Nanobody design against a DUF6883 domain-containing protein

A histidine stands out from a helix at the center of this site, next to a strand whose backbone edge is open for pairing. The target is a DUF6883 domain-containing protein from Methylobacteriaceae, and the binder is a nanobody. All structures and binding effects described here are computed, and none is measured.

Target sequence: MSLDDQPTSWLIDQDKITKYLLNLTHRSGGPKPRFFLAFGFAIERPQILAHALASHPILNPPGRERTMPLGYPRLVFEGPLETPDGRAPQIRTVWQCEHPTEARFLTAVPLTR

Starting nanobody: EVQLLESGGGLVQPGGSLRLSCAASGFTSSDYFDYWVRQAPGKGPEWVSTIDVSTGSTYYADSVKGRFTISRDNSKNTLYLQMNSLRAEDTAVYYCAKGSERGGRYYADYRGQGTLVTVSS

Predicted complex (target, then binder):
């Protein structure tokens, strides 16, 4: 299999955006909502963060594949996240490859201080 | 099986204009948003503009507001970015992409190879 085996569709559950990553009032949200809001994302326009996260693999190829003993393989990407304010902080995105052409978003981790 | 074909890049002087096009094939969903992203050499990626196809709402990064206009011709399934008053800092590879929202999920489709815009005296 070659580099052309990468997913062509990147999907993100809306709850990951609206309930967790941009929700400052969620008790278990931790520092992630504060991080994304600081770079210009807003809960009123969740599609902008969804767009940025889905773009992250495309803008930071080729990624790294992880074989999972049980379940689907994962793809891991590291690099700058496109942001409304243009500062483009470094993050890691992790995706689960449930189909040959599709990857589902699992998480995003800030890689800055 | 979605394909995106970008065109319209080139060399232009400061103050000039260009129109980028992104032709799409294989789309059948009605709940799309389309966007442009750019990446200058040695810099991180920058979101430029988004259009919500279903509502017509448009959004722009502050760096391009008033100079760039995103639009779409639904009959041709083609996305446009009209770039006016170009500056050296607009030099970048411009990528189009498509996303959708369905079944409680956001989906993003494949990006094209990009089209290079060079703004230089």
């Amino acid at each position: 299999m070659s580099l052309d085996d990468q997913p062509t569709s990147w999907l993100i559950d809306q709850d990951k955006i609206t309930k967790y990553l941009l929700n400052l009032t969620h008790r278990s949200g931790g520092p992630k909502p504060r991080f994304f809001l600081a770079f210009g994302f807003a809960i009123e326009r969740p599609q902008i963060l969804a767009h940025a996260l889905a773009s992250h693999p495309i803008l930071n190829p080729p990624g790294r594949e992880r074989t999972m003993p049980l379940g689907y393989p994962r793809l891991v990407f590291e690099g700058p996240l496109e942001t409304p304010d243009g500062r483009a902080p470094q993050i890691r995105t992790v995706w689960q490859c449930e189909h040959p052409t599709e990857a589902r978003f699992l998480t995003a981790v800030p890689l800055t201080r | 099986e979605v394909q995106l074909l970008e065109s319209g890049g080139g060399l232009v002087q400061p103050g000039g204009s260009l129109r980028l096009s992104c032709a799409a094939s294989g789309f059948t969903s009605s709940d799309y948003f389309d966007y442009w992203v750019r990446q200058a050499p040695g810099k991180g990626p920058e979101w430029v503009s988004t259009i919500d196809v279903s509502t017509g709402s448009t959004y722009y990064a502050d760096s391009v507001k008033g100079r760039f206009t995103i639009s779409r011709d639904n009959s041709k399934n083609t996305l446009y970015l009209q770039m006016n008053s170009l500056r050296a800092e607009d030099t970048a590879v411009y990528y189009c992409a498509k996303g959708s929202e369905r079944g409680g999920r956001y989906y993003a489709d494949y990006r094209g190879q990009g089209t290079l815009v060079t703004v230089s005296s």

Numbering runs sequentially along each chain and follows no antibody scheme. In the starting model, the binder's CDR3 makes backbone hydrogen bonds with target W10, I12 and Q14, while CDR1 rests against the helix at target Q47 and the central histidine, H51. Each mutant is built on, and compared with, the working design, meaning the best design up to that point.

1. T50S+Y59A+G104A+Y106H changes CDR2 and CDR3. Binder T50 grazes target I48, Y59 lies against target R45, and G104 makes a backbone hydrogen bond with target Q14. Binder Y106 pairs its backbone with target I12 and sets its ring among target Q14, I17, Q47 and A50. The predicted effect is strongly negative. The mutant has no reliable bound structure, and the loss cannot be assigned to any one mutation.

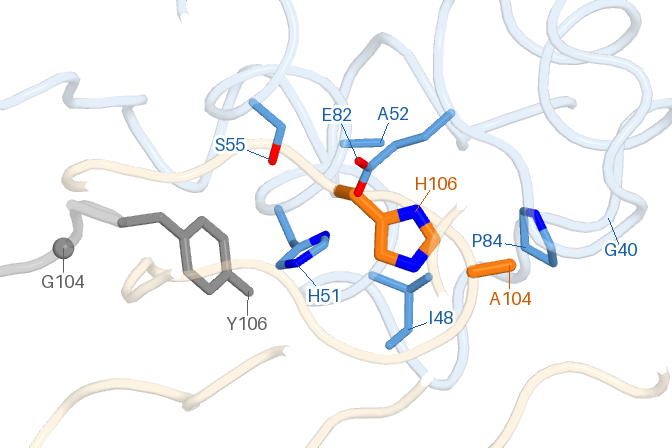
Y106H and G104A overlaid on the working design's pose, with old side chains in gray, new ones in orange and target residues, including I48, H51 and S55, in blue. Each close-up shows one of several predicted models, with close polar atoms joined by dashes; the text counts only contacts that most of the models share.

2. Y106G removes the CDR3 ring that sits between target Q14 and I17 on one side and Q47 and A50 on the other. This mutant is far inferior by the score, and its placement on the target is uncertain. Glycine could in principle still bond to the backbone of target I12, so the result suggests that the side chain itself helps anchor the loop.

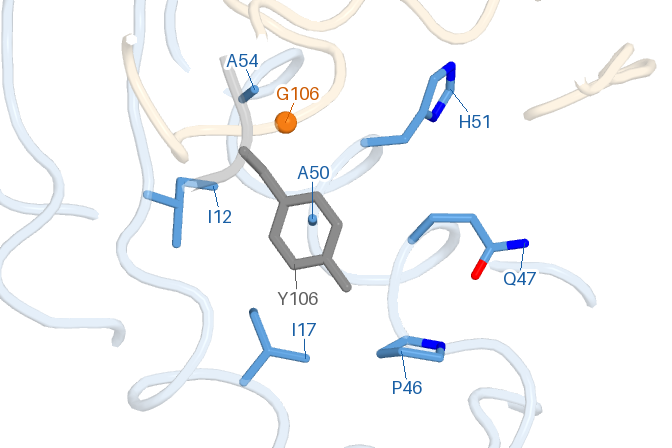
Y106G overlaid on the working design's pose, near target I12, I17, Q47 and A50.

3. Y106I puts a branched aliphatic side chain in place of the same ring, with its contacts to target Q14, I17, Q47 and A50. The predicted effect is large and negative. No dependable pose emerges. Hydrophobicity alone seems insufficient, perhaps because isoleucine lacks the reach and flat face of tyrosine.

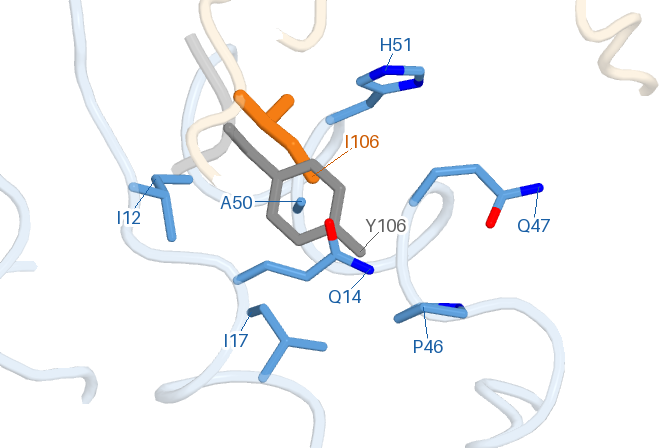
Y106I among target I12, Q14, I17, Q47 and A50.

4. T50V+Y59P+G104N+R105D alters the CDR2 residues next to target I48 and R45, the glycine bonded to target Q14, and an arginine that forms a salt bridge with target D13. By the score, the result is far inferior. The complex is too uncertain to read for contacts. An aspartate facing target D13 could be repelled, and proline could distort CDR2, but neither is tested alone.

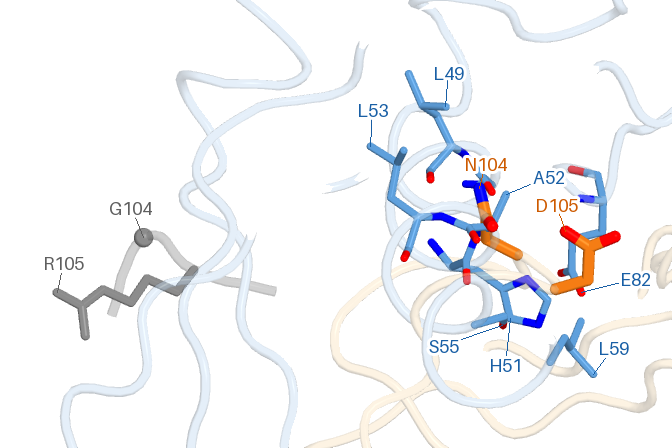
R105D and G104N overlaid on the working design's pose, with target I48, H51, S55 and L59.

5. S29F+T58P+Y107R+A108P includes two positions, binder S29 and T58, that have no lasting contact with the target. In CDR3, Y107 leans on target L11, while A108 pairs its backbone with target W10 and touches target A54. The combination has a strongly negative predicted effect and yields no trustworthy pose. Proline has no amide hydrogen to offer in strand pairing, which makes A108P a plausible but unproven cause.

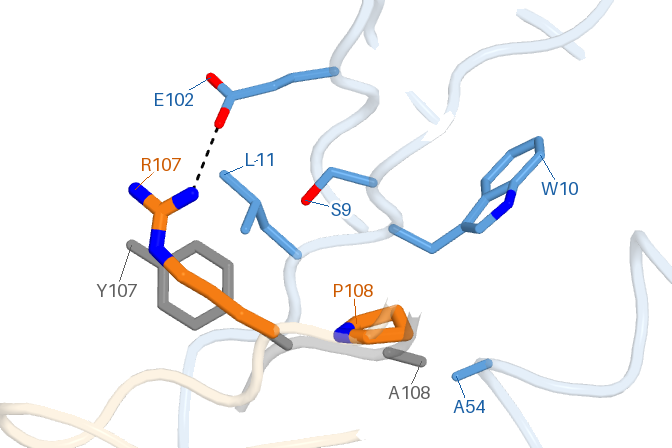
A108P and Y107R beside target S9, W10, L11 and A54.

6. Y106L exchanges the tyrosine lodged among target Q14, I17, Q47 and A50 for leucine. The mutant is inferior by the score by a wide margin, with no settled position on the target. Leucine branches farther from the backbone than isoleucine does, so their shared result points to the missing ring more than to a particular aliphatic shape.

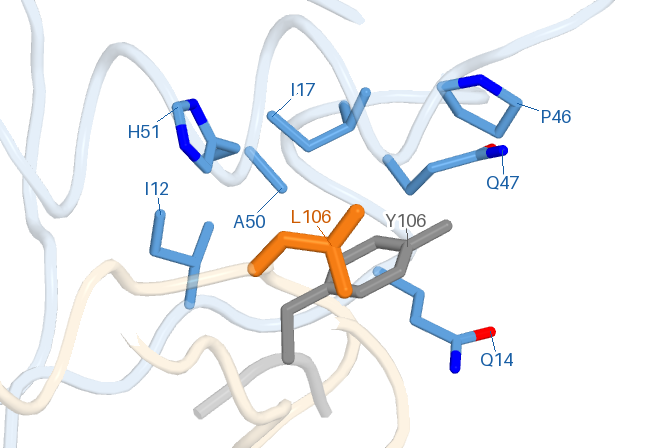
Y106L overlaid on the working design's pose, among target Q14, I17, Q47 and A50.

7. R105L replaces the CDR3 arginine that pairs with target D13 but also lies near the like charge of target R104. The predicted effect is negative, and the model is too uncertain to show where leucine goes. It probably gives up the salt bridge without adding enough packing in return.

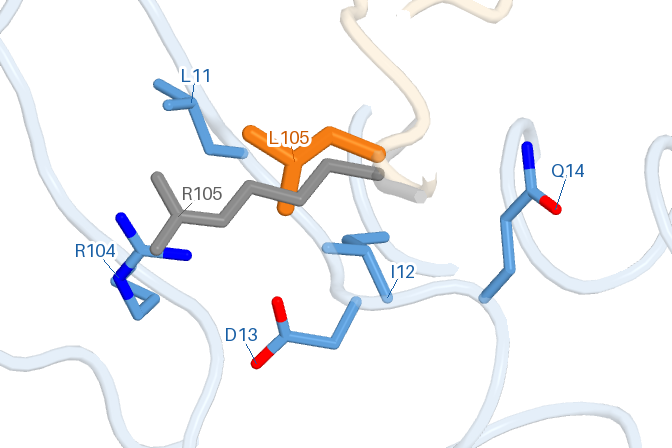
R105L near target L11, D13 and R104.

8. D109S removes the charge from a CDR3 residue that only brushes target T8 and S9. The mutant is inferior by the score and lacks a reliable pose. Such light contacts do not explain the loss, although the aspartate may help set the loop's shape.

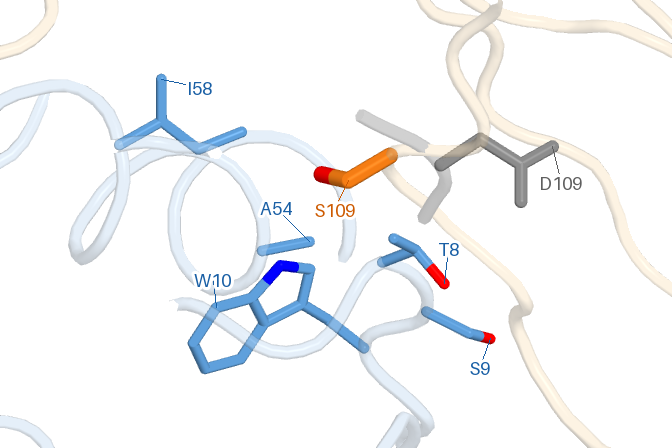
D109S beside target T8, S9 and W10.

9. Y35Q+R105L+Y106E+A108F changes the CDR1 tyrosine resting on target H51 and three CDR3 residues, which meet the target strand at D13, I12 and W10 respectively. A large negative effect is predicted, and no clear binding mode remains. The mutant contains R105L and loses the ring at 106, both costly alone, so it says little about Y35Q or A108F.

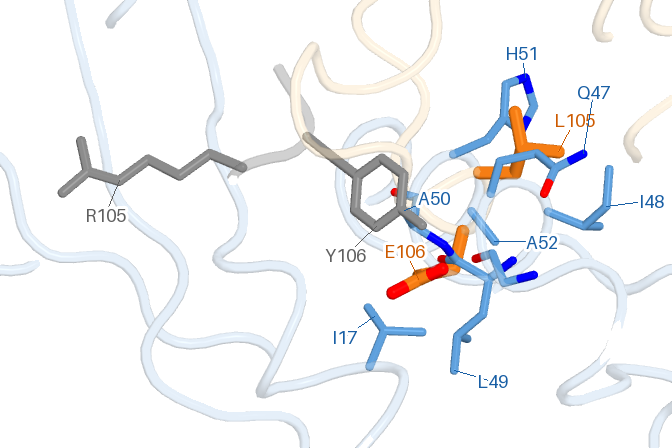
Y106E and R105L overlaid on the working design's pose, with target I17, Q47, A50 and H51.

10. Y107R swaps the CDR3 ring lying on target L11 for a long, flexible, positively charged side chain. The predicted effect is strongly positive, and this mutant becomes the working design. Arginine keeps the contact with target L11, while binder E101 loses its hydrogen bond and packing with target Q14. A slender side chain with a polar tip may suit this face of the strand better than a ring does, and the acidic target E102 is nearby. The result also suggests that the loss in mutant 5 comes from the mutations accompanying Y107R there.

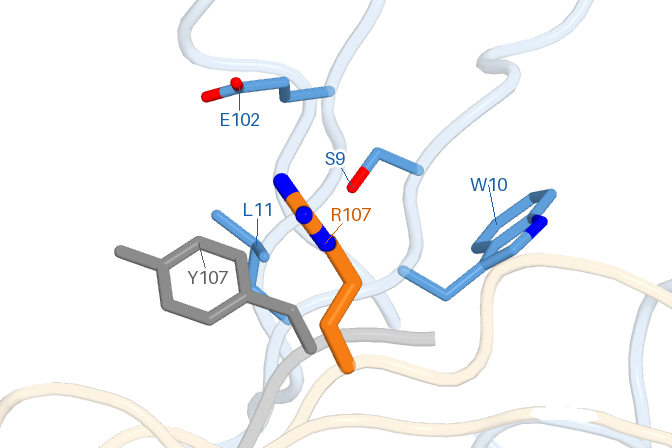
Y107R with target S9, W10, L11 and E102.

11. G104W adds a bulky side chain where the binder makes a backbone hydrogen bond with target Q14. By the score it is far inferior to the working design. The hydrogen bond survives, so the contacts do not account for the drop. The loop may need a backbone conformation that comes easily only to glycine.

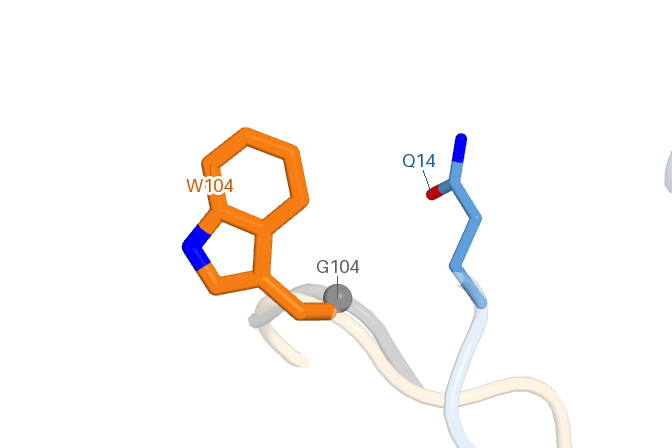
G104W next to target Q14.

12. Y32L+S57D+E101D+R105Y spans all three CDRs. Binder Y32 and S57 have no persistent target contact, E101 now only grazes target Q14, and R105 holds its salt bridge with target D13. The mutant is superior by the score, and all four mutations are carried forward. Binder D101 hydrogen-bonds to target Q14, Y105 rests on target L11, L32 brushes target Q47, and D57 stays free. Elsewhere, binder D52 gains a salt bridge with target R45, V37 reaches target L59, and Y106 trades packing on target Q14 and Q47 for a hydrogen bond to H51. No single mutation can take the credit, but the salt bridge with target D13 appears replaceable.

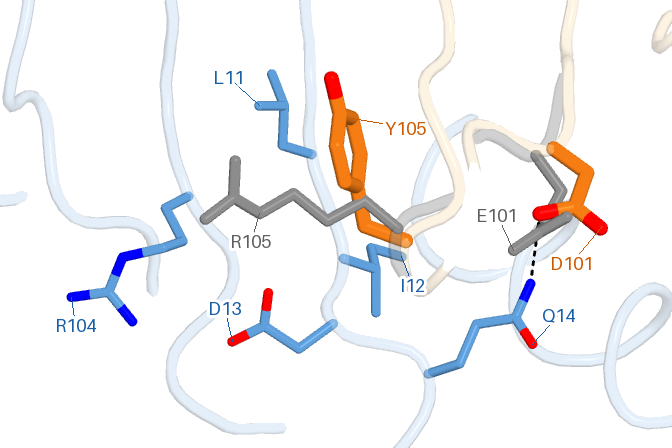
R105Y and E101D near target L11, D13, Q14 and R104.

13. F33D puts a short acidic side chain in place of the CDR1 ring that covers target Q47, I48 and H51. The predicted effect is negative and large. Aspartate hydrogen-bonds to target H51, but the binder shifts, losing the salt bridge from its D52 to target R45 and rearranging its framework contacts. A polar bond seems a poor substitute for broad packing against this helix.

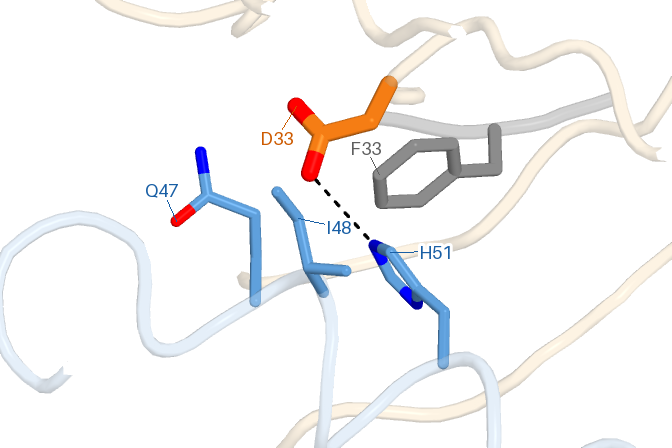
F33D facing target Q47, I48 and H51.

14. D101L+Y105W+Y106T+Y110K reworks much of CDR3. Binder D101 bonds to target Q14, Y105 touches target L11, and Y106 pairs with target I12 while contacting A50, H51 and A54. Binder Y110 lies against target L3 and I58 and makes a backbone bond with target T8. The mutant proves far inferior by the score. In a shifted pose, W105 occupies the hollow formed by target Q14, I17, P46, Q47 and A50, and L101 meets target H51, but T106 only skims the strand and K110 disengages. The hollow appears to recruit the nearest large ring, at the expense of backbone pairing with target I12 and T8.

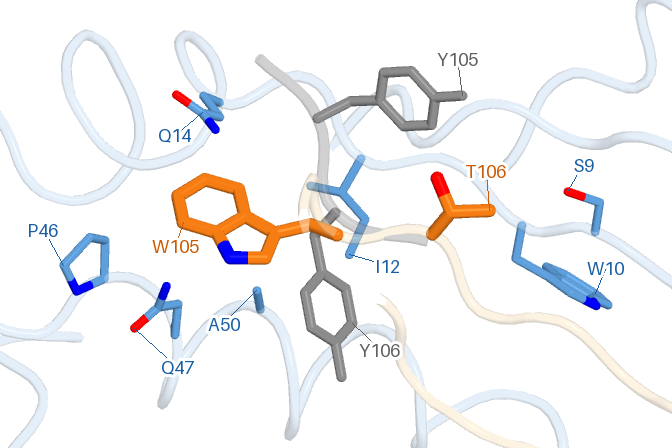
Y106T and Y105W with target W10, I12, Q14, Q47 and A50.

15. F33L+D101S+Y106M+R107M replaces two rings that contact the helix around target H51, along with the aspartate bonded to target Q14. It also removes binder R107, which by now touches target L11, hydrogen-bonds to S9 and forms a salt bridge with E102. Together they have a strongly negative predicted effect. Binder L33 reaches only target H51, S101 loses contact, and M107 keeps only target L11. M106 retains the backbone bond and enters the hollow. Reduced aromatic packing and lost polar bonds may both contribute.

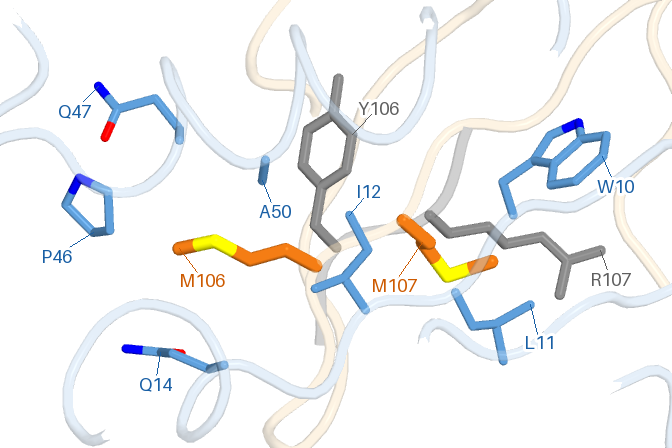
Y106M and R107M near target L11, I12, Q14, Q47 and A50.

16. G99L adds a side chain at the start of CDR3, where glycine makes no regular contact with the target. The predicted effect is positive, and the mutation joins the working design. Leucine packs against target A50 and H51, and binder T50 also meets H51. Binder Y106 leaves target H51 and A54 and again contacts Q14 and I17. Leucine probably fills a gap over the helix and may help seat the tyrosine in its hollow.

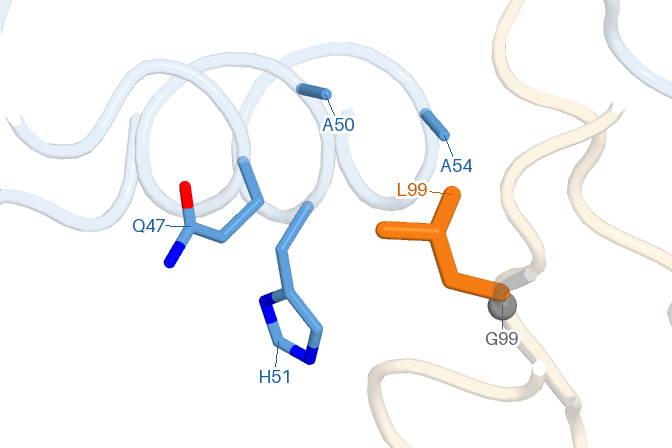
G99L with target Q47, A50, H51 and A54.

17. Y105T+Y106T+R107H+D109P runs along the paired stretch of CDR3. Binder Y105 touches target L11, Y106 fills the hollow, and R107 and D109 both hydrogen-bond to target S9, with R107 also bridging to target E102. By the score, this mutant is greatly inferior. Binder T105 bonds to target D13 and H107 rests on target L11, but the bonds to S9 and E102 disappear, and T106 keeps only its backbone bond with target I12. The emptied hollow is a likely contributor, given the single mutants at 106.

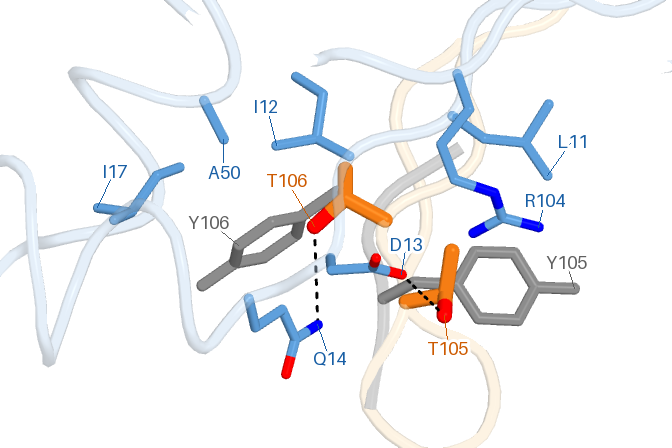
Y106T and Y105T beside target L11, I12, D13, I17 and A50.

18. R107Q substitutes a neutral amide for the arginine that bonds to target S9 and E102. The predicted effect is about neutral, and the working design keeps arginine. Glutamine lies against target S9 and L11 with no salt bridge. The advantage over the original tyrosine therefore seems to come more from a slim, flexible, polar side chain than from positive charge.

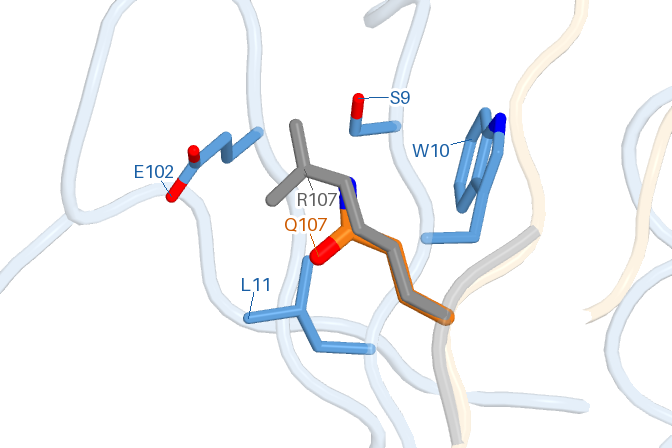
R107Q with target S9, W10, L11 and E102.

19. Y106W enlarges the ring held among target Q14, I17, Q47 and A50. The two designs are roughly level by the score, so tyrosine stays. Tryptophan preserves those contacts and the backbone bond with target I12, and also touches target P46. Set beside glycine, isoleucine and leucine, it suggests that a large aromatic ring matters here and that the tyrosine hydroxyl is dispensable.

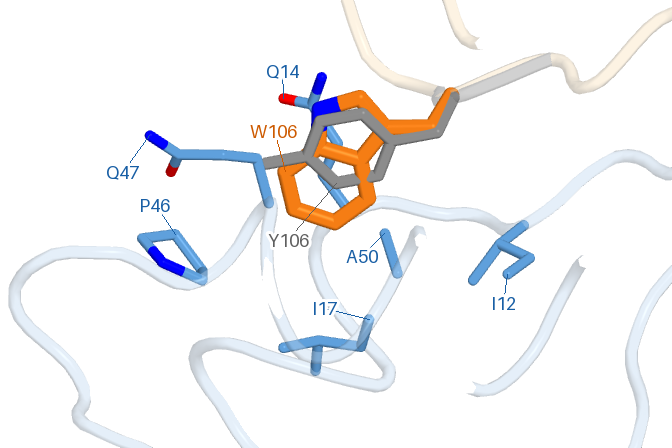
Y106W among target I12, Q14, I17, P46, Q47 and A50.

The best design overall is mutant 16, which carries Y32L+S57D+G99L+E101D+R105Y+Y107R relative to the start. It is far superior to the starting nanobody by the score, and its interface is predicted with confidence.

Final nanobody: EVQLLESGGGLVQPGGSLRLSCAASGFTSSDLFDYWVRQAPGKGPEWVSTIDVSTGDTYYADSVKGRFTISRDNSKNTLYLQMNSLRAEDTAVYYCAKLSDRGGYYRADYRGQGTLVTVSS

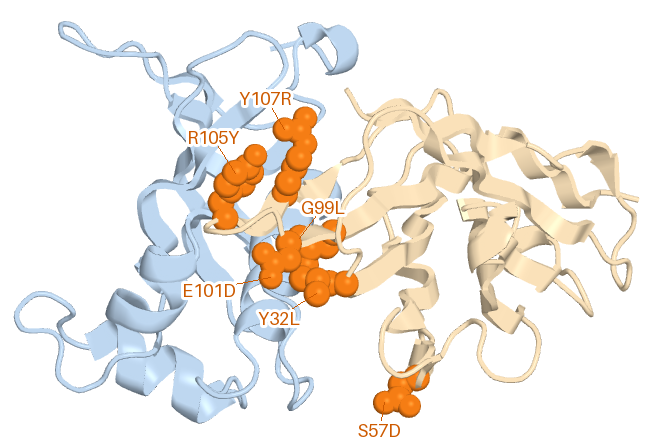
The whole final complex, with the target in pale blue, the binder in pale orange and the side chains that differ from the start as orange spheres.

The predictions favor a binder whose CDR3 runs along the target's open strand, with backbone hydrogen bonds from binder positions 104, 106, 108 and 110 to target Q14, I12, W10 and T8. The clearest side-chain preference is for tyrosine or tryptophan at binder 106, in the hollow lined by target Q14, I17, Q47 and A50. Around that anchor, the binder does best with glycine at 104, a long polar residue such as arginine or glutamine at 107, and aspartate at 109 beside target S9. Binder Y105 and D101 also fit, though their support comes only from a combined mutant.

On the helix, the models favor nonpolar cover around target H51, supplied by a ring at binder 33 and leucine at 99. Binder Y35 adds to it, and framework V37, P45 and W47 meet target L59, but none of these is varied alone.

The changes to avoid, on these predictions, are a small or aliphatic residue at binder 106, bulk at 104, aspartate at 33, leucine at 105, serine at 109 and a return to tyrosine at 107. Proline within the paired stretch is also suspect, although it appears only alongside other mutations.